# Antibody Fv substitutions against a bacterial DRTGG domain

A lone lysine stands out at this site on a bacterial DRTGG domain-containing protein. It is the only basic residue in a patch of helices and loops dotted with aspartates and aliphatic side chains.

Target sequence: MKLSEVIDVIDGKVLCCTDLLDKEVKFGFSSDLMSDVLTLRDDDILLITGLANVQSVRTAELSDINAIVLVRNKVATQAMIDMATDADIMIITTKHSMFKASGLLFGKGLSPIY

Starting Fv: VH: QVQLQQSDAELVKPGASVKISCKASGYDFSSHFMHWAKQKPEQGLEWIGYIKPSKGEIKYNEKFKGKATLTADKSSSTAYMQLNSLTSEDSAVYFCKREFYGHWGQGTTLTVSS VL: DIQMTQSPASLSVSVGETVTITCRASENIKDLLAWYQQKQGKSPQLLVYAADYLQDGVPSRFSGSGSGTQYSLKINSLQSEDFGSYYCQHAGPSSLTFGGGTRLEIK

In silico complex, binder last:
């Protein structure tokens, strides 16, 4: 699933790294617990979270994740956007809850890790 | 703080070449896109192309292929744009620009005069 | 190629007035749009990105709105420092496209 398709599915808004719109993701992972995210070993993961801060970006960078969806219209801080830009991580916001965003993406063929 | 310092104004003859520099500071130069744009007096902005120094990725607007050549020197954190076969139509202010949204250099005025 | 049509091309207004500048895209650009202010002889300065996110340090009298193919920049209660040129920009995955600009002048 291309990130441009993810945006269409979740009615998303891109805050940075628009050059990644054609990049594909294969797996979705929904969590507010960054210690769980750090255990992931798969490539092409889309992180779906309510944590709109630099911690989520650092975790994504360490896990080689290039895209983060922020749920519930969470406002990304400028620090988060700057760090994500430095790390080539796209930030997408959506009005949907974590459950709704995850369900829409799963229903469109995004695969779970487990 | 992000800063983009461009080289001084140039006065050149038709048929010559010029190389405009953009020295970056306040961020990781090699990991970010550097765009270039042209602005003729009292006219709009035209996108010329970009370079991402870490990947050596370069893209040109078709209108500027063969006219502009983009390079970067990672050791000096400096992006360059060379313009060839200059005509009066190349007289403009040229800007470097960090990333898809954000900071601009101060501009370099190029005057092509017989 | 995405085309950006900006209107009006120029506008004469008084301090304290409210102004709306519009930008129309040739196709749905999914809020991938920025607004810039350019003072005479200066470089453009970012006001708004992602259609409606206000850049840090930009006064709250500026706001962006719109979706799909129609976008607007609104300036409430104009100040003397707001006069200059305004540009919209689409940010594609591998290209940028600018609107034709709007010159905002003192009446």
């Amino acid at each position: 699933m291309k990130l441009s398709e993810v945006i269409d599915v979740i009615d998303g808004k891109v805050l940075c790294c628009t050059d990644l719109l054609d990049k594909e993701v294969k797996f979705g992972f929904s969590s507010d617990l960054m210690s769980d995210v750090l255990t992931l070993r798969d490539d092409d993961i889309l992180l779906i979270t309510g944590l709109a801060n630099v911690q989520s970006v650092r975790t994504a960078e360490l896990s080689d994740i290039n895209a983060i969806v922020l749920v519930r219209n969470k406002v990304a801080t400028q620090a988060m956007i700057d760090m994500a830009t430095d790390a080539d991580i796209m930030i997408i916001t959506t009005k949907h809850s974590m459950f709704k965003a995850s369900g829409l993406l799963f229903g469109k063929g995004l695969s779970p890790i487990y | 703080q992000v800063q983009l310092q461009q080289s001084d104004a140039e006065l050149v003859k038709p048929g010559a070449s010029v190389k405009i520099s953009c020295k970056a500071s306040g961020y990781d130069f090699s990991s970010h896109f550097m765009h270039w744009a042209k602005q003729k007096p009292e006219q709009g902005l035209e996108w010329i192309g970009y370079i991402k120094p870490s990947k050596g990725e370069i893209k040109y607007n078709e209108k500027f292929k063969g006219k502009a050549t983009l390079t970067a020197d990672k050791s000096s954190s400096t992006a360059y744009m060379q313009l060839n076969s200059l005509t009066s139509e190349d007289s403009a202010v040229y800007f470097c620009k960090r990333e898809f949204y954000g900071h601009w250099g101060q501009g370099t005025t190029l005057t092509v005069s017989s | 190629d995405i085309q950006m049509t900006q209107s009006p091309a120029s506008l004469s207004v008084s301090v304290g007035e409210t102004v709306t500048i519009t930008c129309r895209a040739s196709e749905n650009i999914k809020d991938l749009l920025a607004w810039y202010q350019q003072k005479q002889g200066k470089s453009p300065q970012l006001l708004v990105y992602a259609a409606d996110y206000l850049q840090d340090g930009v006064p709250s009298r500026f706001s962006g709105s719109g979706s799909g193919t129609q976008y607007s920049l609104k300036i409430n209660s104009l100040q003397s420092e707001d006069f200059g040129s305004y540009y919209c920009q689409h940010a594609g995955p591998s290209s940028l496209t600018f609107g034709g600009g709007t010159r905002l002048e003192i009446k």

Heavy and light chain residues carry the prefixes H: and L:, and unprefixed residues, such as that lysine, K13, belong to the target. Numbering is sequential along each chain, not by an antibody scheme. All structures and outcomes come from comparing computed models, and nothing is measured.

Initially, the heavy chain faces D19, T85, D86 and D88, while the light chain covers D8, K13, V14, L15, T18, L21, Q78 and I81. Each variant is built on and compared with the incumbent, the best design so far.

## H:F33Q, H:K52Y and H:F100D

Taken together, H:F33Q, H:K52Y and H:F100D leave predicted binding about level, so the starting design stays. H:Q33 lies against D19 as the phenylalanine did, but H:Y52 gives up the salt bridge to D88, and H:D100 shifts from D19 to T85. H:H32 loses its hydrogen bond to D86, while L:A91 gains contact with T18. Gains and losses may be cancelling.

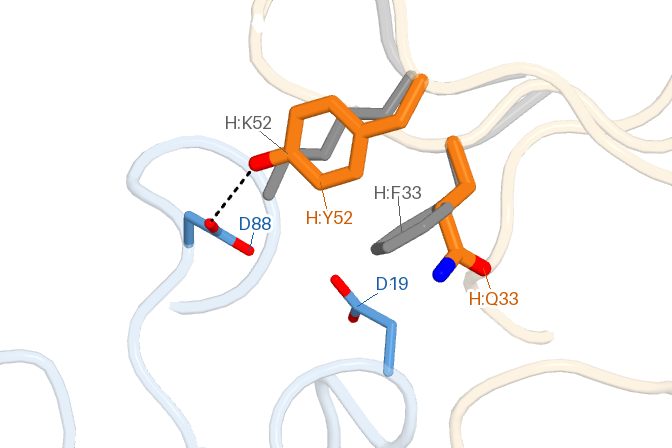
H:K52Y and H:F33Q near D19 and D88, with the old binder overlaid on the new pose; old side chains are gray, new ones orange and target residues blue. Dashes in these pictures mark polar contacts in a single prediction; the text counts only contacts that most of the models share.

## L:P93F

With L:P93F, predicted binding drops sharply. The CDR-L3 proline rests on L21, and the variant has no reliable docked structure. Proline is compact and restricts the backbone, so a phenyl ring may crowd the site or loosen the loop.

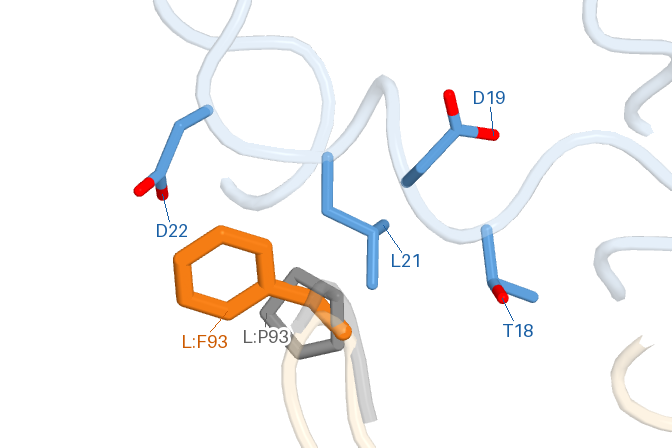
L:P93F with target T18, D19, L21 and D22.

## L:L32V

For this binder, L:L32V is predicted to hinder binding severely. The CDR-L1 leucine sits against V14 and T18, and with valine the model cannot place the Fv with confidence. Valine is also hydrophobic but shorter, which suggests that reach matters here.

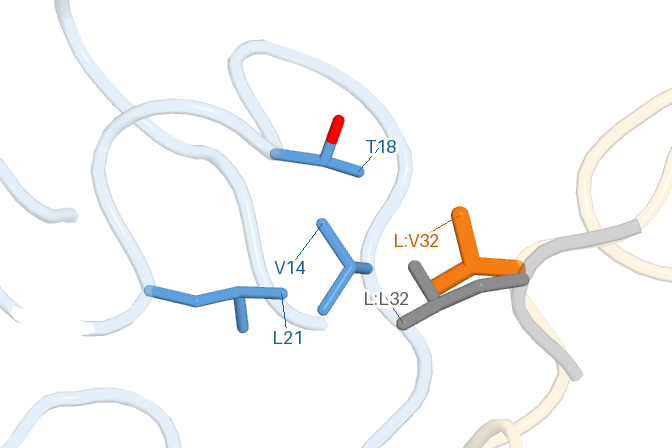
L:L32V with target V14, T18 and L21.

## H:F33N

H:F33N moves predicted binding downward. The CDR-H1 ring lies against D19, and its replacement yields no trustworthy pose. The longer glutamine kept that contact, albeit alongside other substitutions, so asparagine may simply be too short.

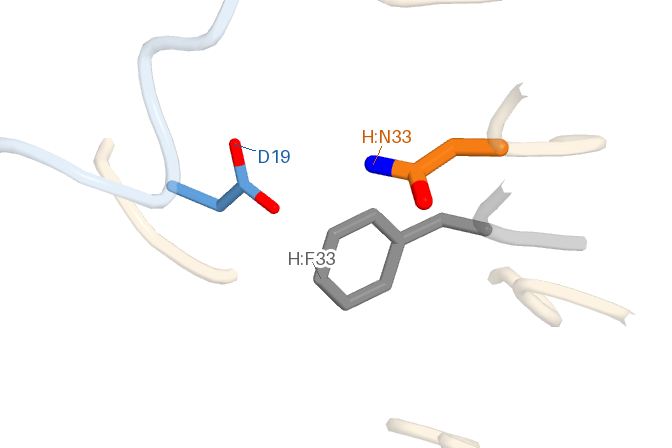
H:F33N with target D19.

## H:E99F, H:F100K and L:Q55Y

Predicted binding goes down with H:E99F, H:F100K and L:Q55Y. In the incumbent, H:E99 touches T85 and sits near the like charge of D19, H:F100 meets D19, and L:Q55 grazes Q78. Removing an acid and adding a base near D19 looks sensible, but the variant's placement is too uncertain to show what fails.

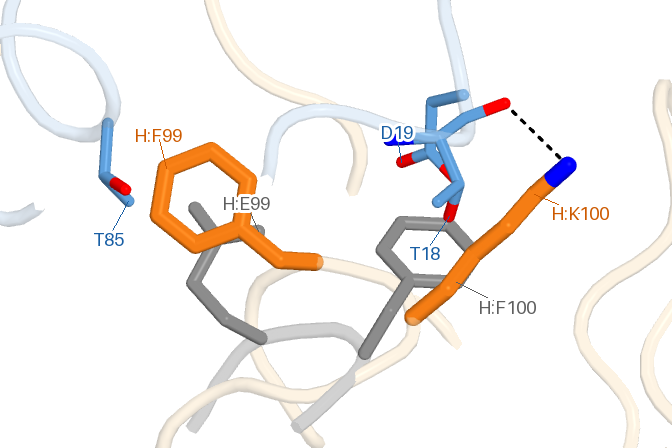
H:F100K and H:E99F with target T18, D19 and T85.

## H:S31A, L:Y53S and L:P93K

Combining H:S31A, L:Y53S and L:P93K is predicted to hurt binding badly. H:S31 only brushes D86 and D88, whereas L:Y53 covers K13 and L15, and L:P93 covers L21. Losing either ring could be costly, but no dependable complex emerges and the substitutions cannot be separated.

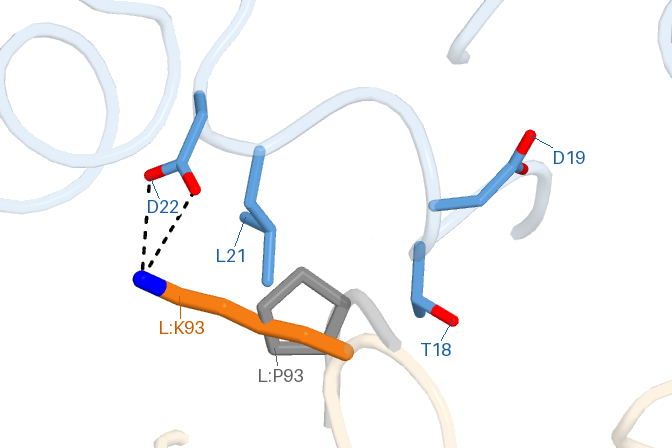
L:P93K with target T18, D19, L21 and D22.

## L:D31S

L:D31S sends predicted binding sharply upward and becomes the incumbent. The CDR-L1 aspartate forms a salt bridge with K13, which serine only skims. However, L:D52, already paired with K13, now also packs against it, and L:Y53 gains a hydrogen bond to T93. Plausibly the lysine is well served by L:D52, and another carboxylate is a liability on such an acidic surface.

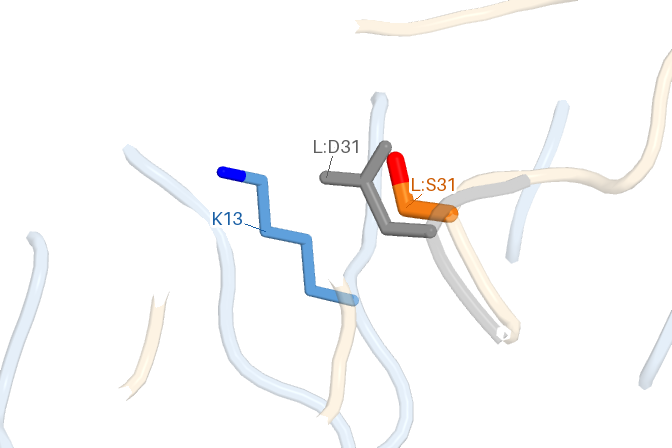
L:D31S with target K13.

## H:H32N

Predicted binding rises strongly with H:H32N, which is carried forward. The histidine packs against T85 and D86 and hydrogen-bonds to D86, and asparagine keeps only the hydrogen bond. Meanwhile, H:D28 comes into contact with D86 and H:S31 bonds to its backbone. The smaller amide seems to let CDR-H1 settle around this aspartate.

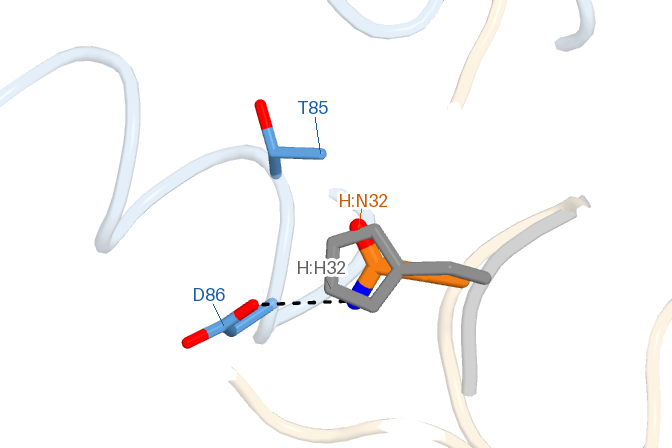
H:H32N with target T85 and D86.

## H:F33H and L:Y49R

Together, H:F33H and L:Y49R help predicted binding, and both join the incumbent. Histidine keeps a ring against D19. At framework position L:49, tyrosine touches L15 and I81, while arginine stays on L15 and hydrogen-bonds to its backbone, a natural role for a long donor.

L:Y53 leaves K13 and T93, takes over I81 and bonds to the A76 backbone. The light chain shows more change, but neither substitution is tested alone.

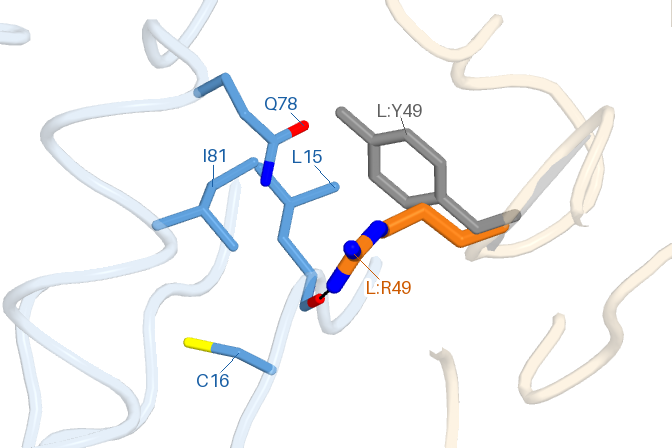
L:Y49R with target L15, C16, Q78 and I81.

## H:P53L

For H:P53L, the predicted direction is downward. Neither side chain makes lasting contact with the target, so the effect is probably indirect, through the shape of CDR-H2. H:K55 gains a salt bridge to D19, but H:E57 brings a like charge close to it. H:S31 loses its bond to the D86 backbone, and H:Y101 and L:A91 leave T18.

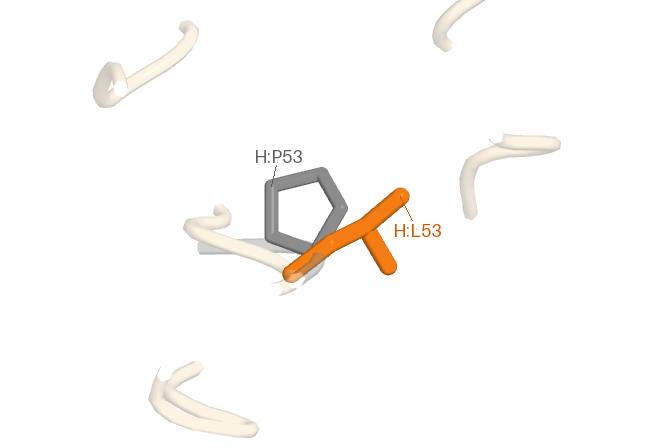
H:P53L, with no target residue close enough to draw.

## H:F100Y

Predicted binding falls with H:F100Y. Either CDR-H3 ring lies against D19, and the added hydroxyl gains no hydrogen bond. L:A91 loses touch with T18, but the contacts otherwise do little to explain the drop.

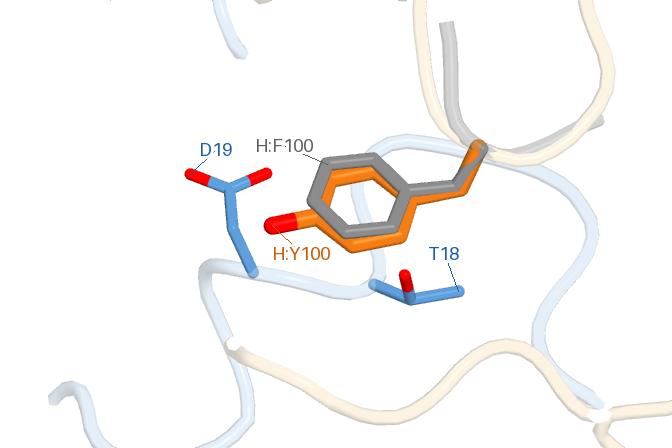
H:F100Y with target T18 and D19.

## H:S31R and H:F100A

For this binder, H:S31R with H:F100A is roughly neutral for predicted binding, and neither is kept. H:R31 trades the serine's bond to the D86 backbone for a salt bridge with E61 and contact with A87. H:A100 leaves D19 and scarcely reaches T18.

H:H33 now hydrogen-bonds to D19, H:N32 switches from D86 to the T85 backbone, and H:R98 loses a salt bridge to D82. This looks like an even exchange, and shows that a ring at H:100 is dispensable in some combinations.

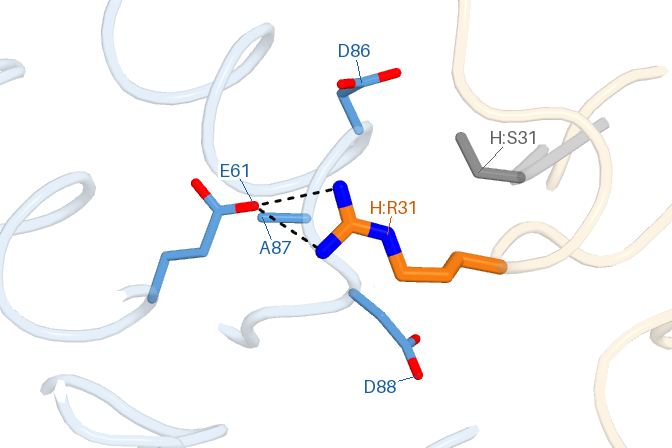
H:S31R with target E61, D86, A87 and D88.

## H:Y27N

H:Y27N takes predicted binding steeply downward. The tyrosine hardly reaches D86 and asparagine makes no stable contact, yet the damage spreads. H:N32 loses its bond to D86, H:R98 its bridge to D82, and L:S31 its contact with K13. An aromatic residue here commonly supports CDR-H1, so the likely cause is a less well-held loop.

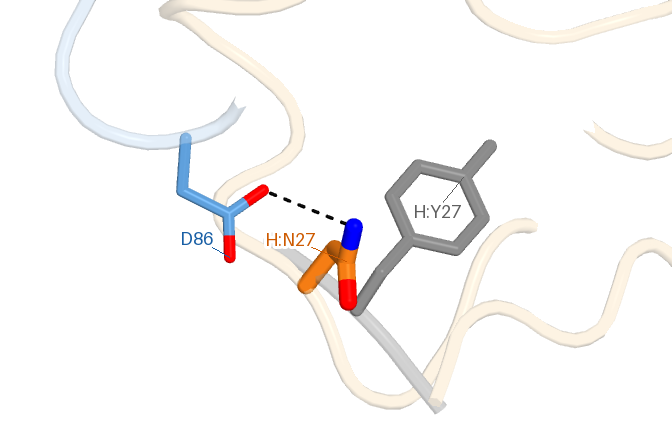
H:Y27N with target D86.

## H:S30A, L:L32V and L:P93K

Binding is expected to go down with H:S30A, L:L32V and L:P93K. Position H:30 stays clear of the target. L:L32 spans V14, T18 and L21 in the incumbent, but valine reaches only T18. L:K93 abandons the proline's contacts with D19 and L21 and merely brushes D22. L:Q55 also loses a hydrogen bond to Q78. The blame cannot be divided, but reduced hydrophobic cover fits the earlier results at L:32 and L:93.

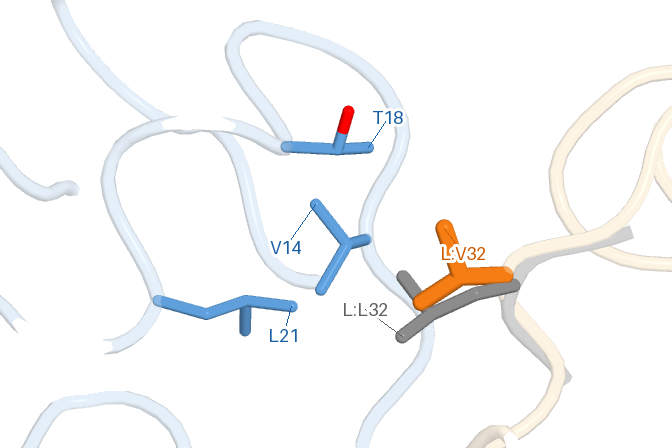
L:L32V with target V14, T18 and L21.

## H:R98Y, L:K30R and L:S31Y

As a set, H:R98Y, L:K30R and L:S31Y help predicted binding, and all are adopted. H:Y98 gives up salt bridges to D82 and D86 and only skims T85 and D86. L:R30 keeps the lysine's bridge to D8 and extends onto I7. L:Y31 still touches K13, and now also lies against D11 and hydrogen-bonds to it.

The wider CDR-L1 footprint plausibly outweighs the lost bridges, though no substitution is isolated. Like serine, tyrosine offers an uncharged hydroxyl at L:31.

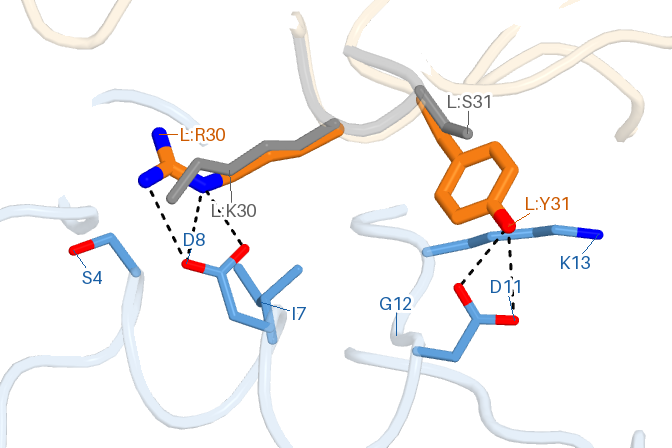
L:K30R and L:S31Y with target S4, I7, D8, D11, G12 and K13.

## H:N32D

H:N32D shifts predicted binding downward and is not kept. Asparagine hydrogen-bonds to D86, whereas the similarly shaped aspartate puts a negative charge beside it. Swapping a donor for a repelling group is the likely cost.

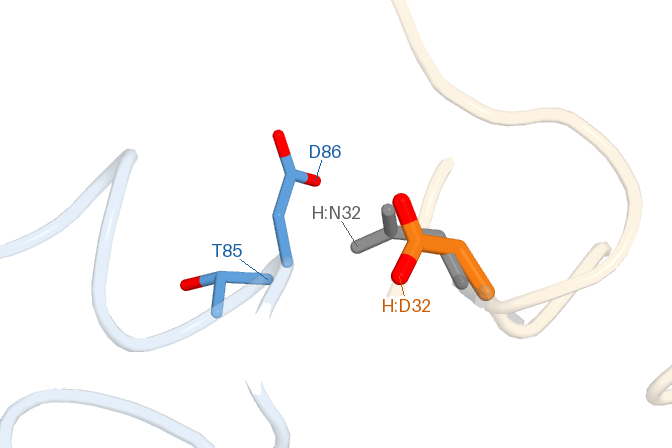
H:N32D with target T85 and D86.

## What the target wants from a binder

The best design carries H:H32N, H:F33H, H:R98Y, L:K30R, L:D31Y (by way of serine) and L:Y49R. Its modelled interface is confident, and its predicted binding is far better than the start's.

Final Fv: VH: QVQLQQSDAELVKPGASVKISCKASGYDFSSNHMHWAKQKPEQGLEWIGYIKPSKGEIKYNEKFKGKATLTADKSSSTAYMQLNSLTSEDSAVYFCKYEFYGHWGQGTTLTVSS VL: DIQMTQSPASLSVSVGETVTITCRASENIRYLLAWYQQKQGKSPQLLVRAADYLQDGVPSRFSGSGSGTQYSLKINSLQSEDFGSYYCQHAGPSSLTFGGGTRLEIK

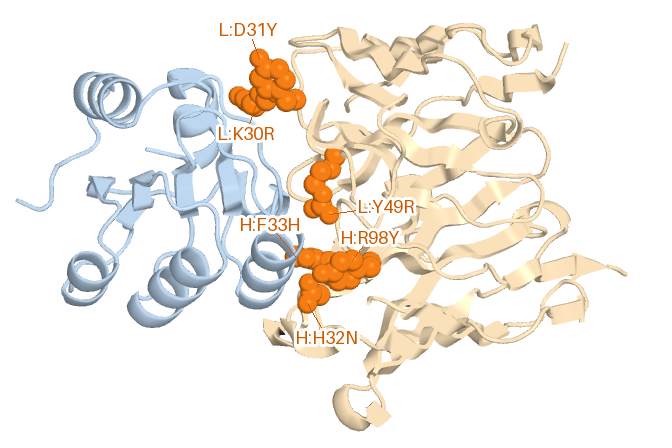
The final complex, with the target pale blue, the binder pale orange and side chains that differ from the start as orange spheres.

The clearest predicted gains come from a small neutral donor at H:32, facing D86, and from removing the acid at L:31, near K13. The favored design pairs K13 with L:D52, D8 with L:R30, D11 with L:Y31 and D88 with H:K52. It sets the rings of H:H33 and H:F100 against D19, and uses L:R49 and L:Y53 to cover L15 while bonding to the target's backbone. Several of these choices are supported only in combination or never varied.

Over V14, T18 and L21, the predictions favor leucine at L:32 and proline at L:93. They also favor keeping H:Y27 and H:P53, which seem to shape loops while hardly contacting the target, if at all. They disfavor aspartate at L:31 or H:32, asparagine at H:33 and tyrosine at H:100. Salt bridges alone are a poor guide here, since predicted binding can improve as they are lost and decline as they are gained.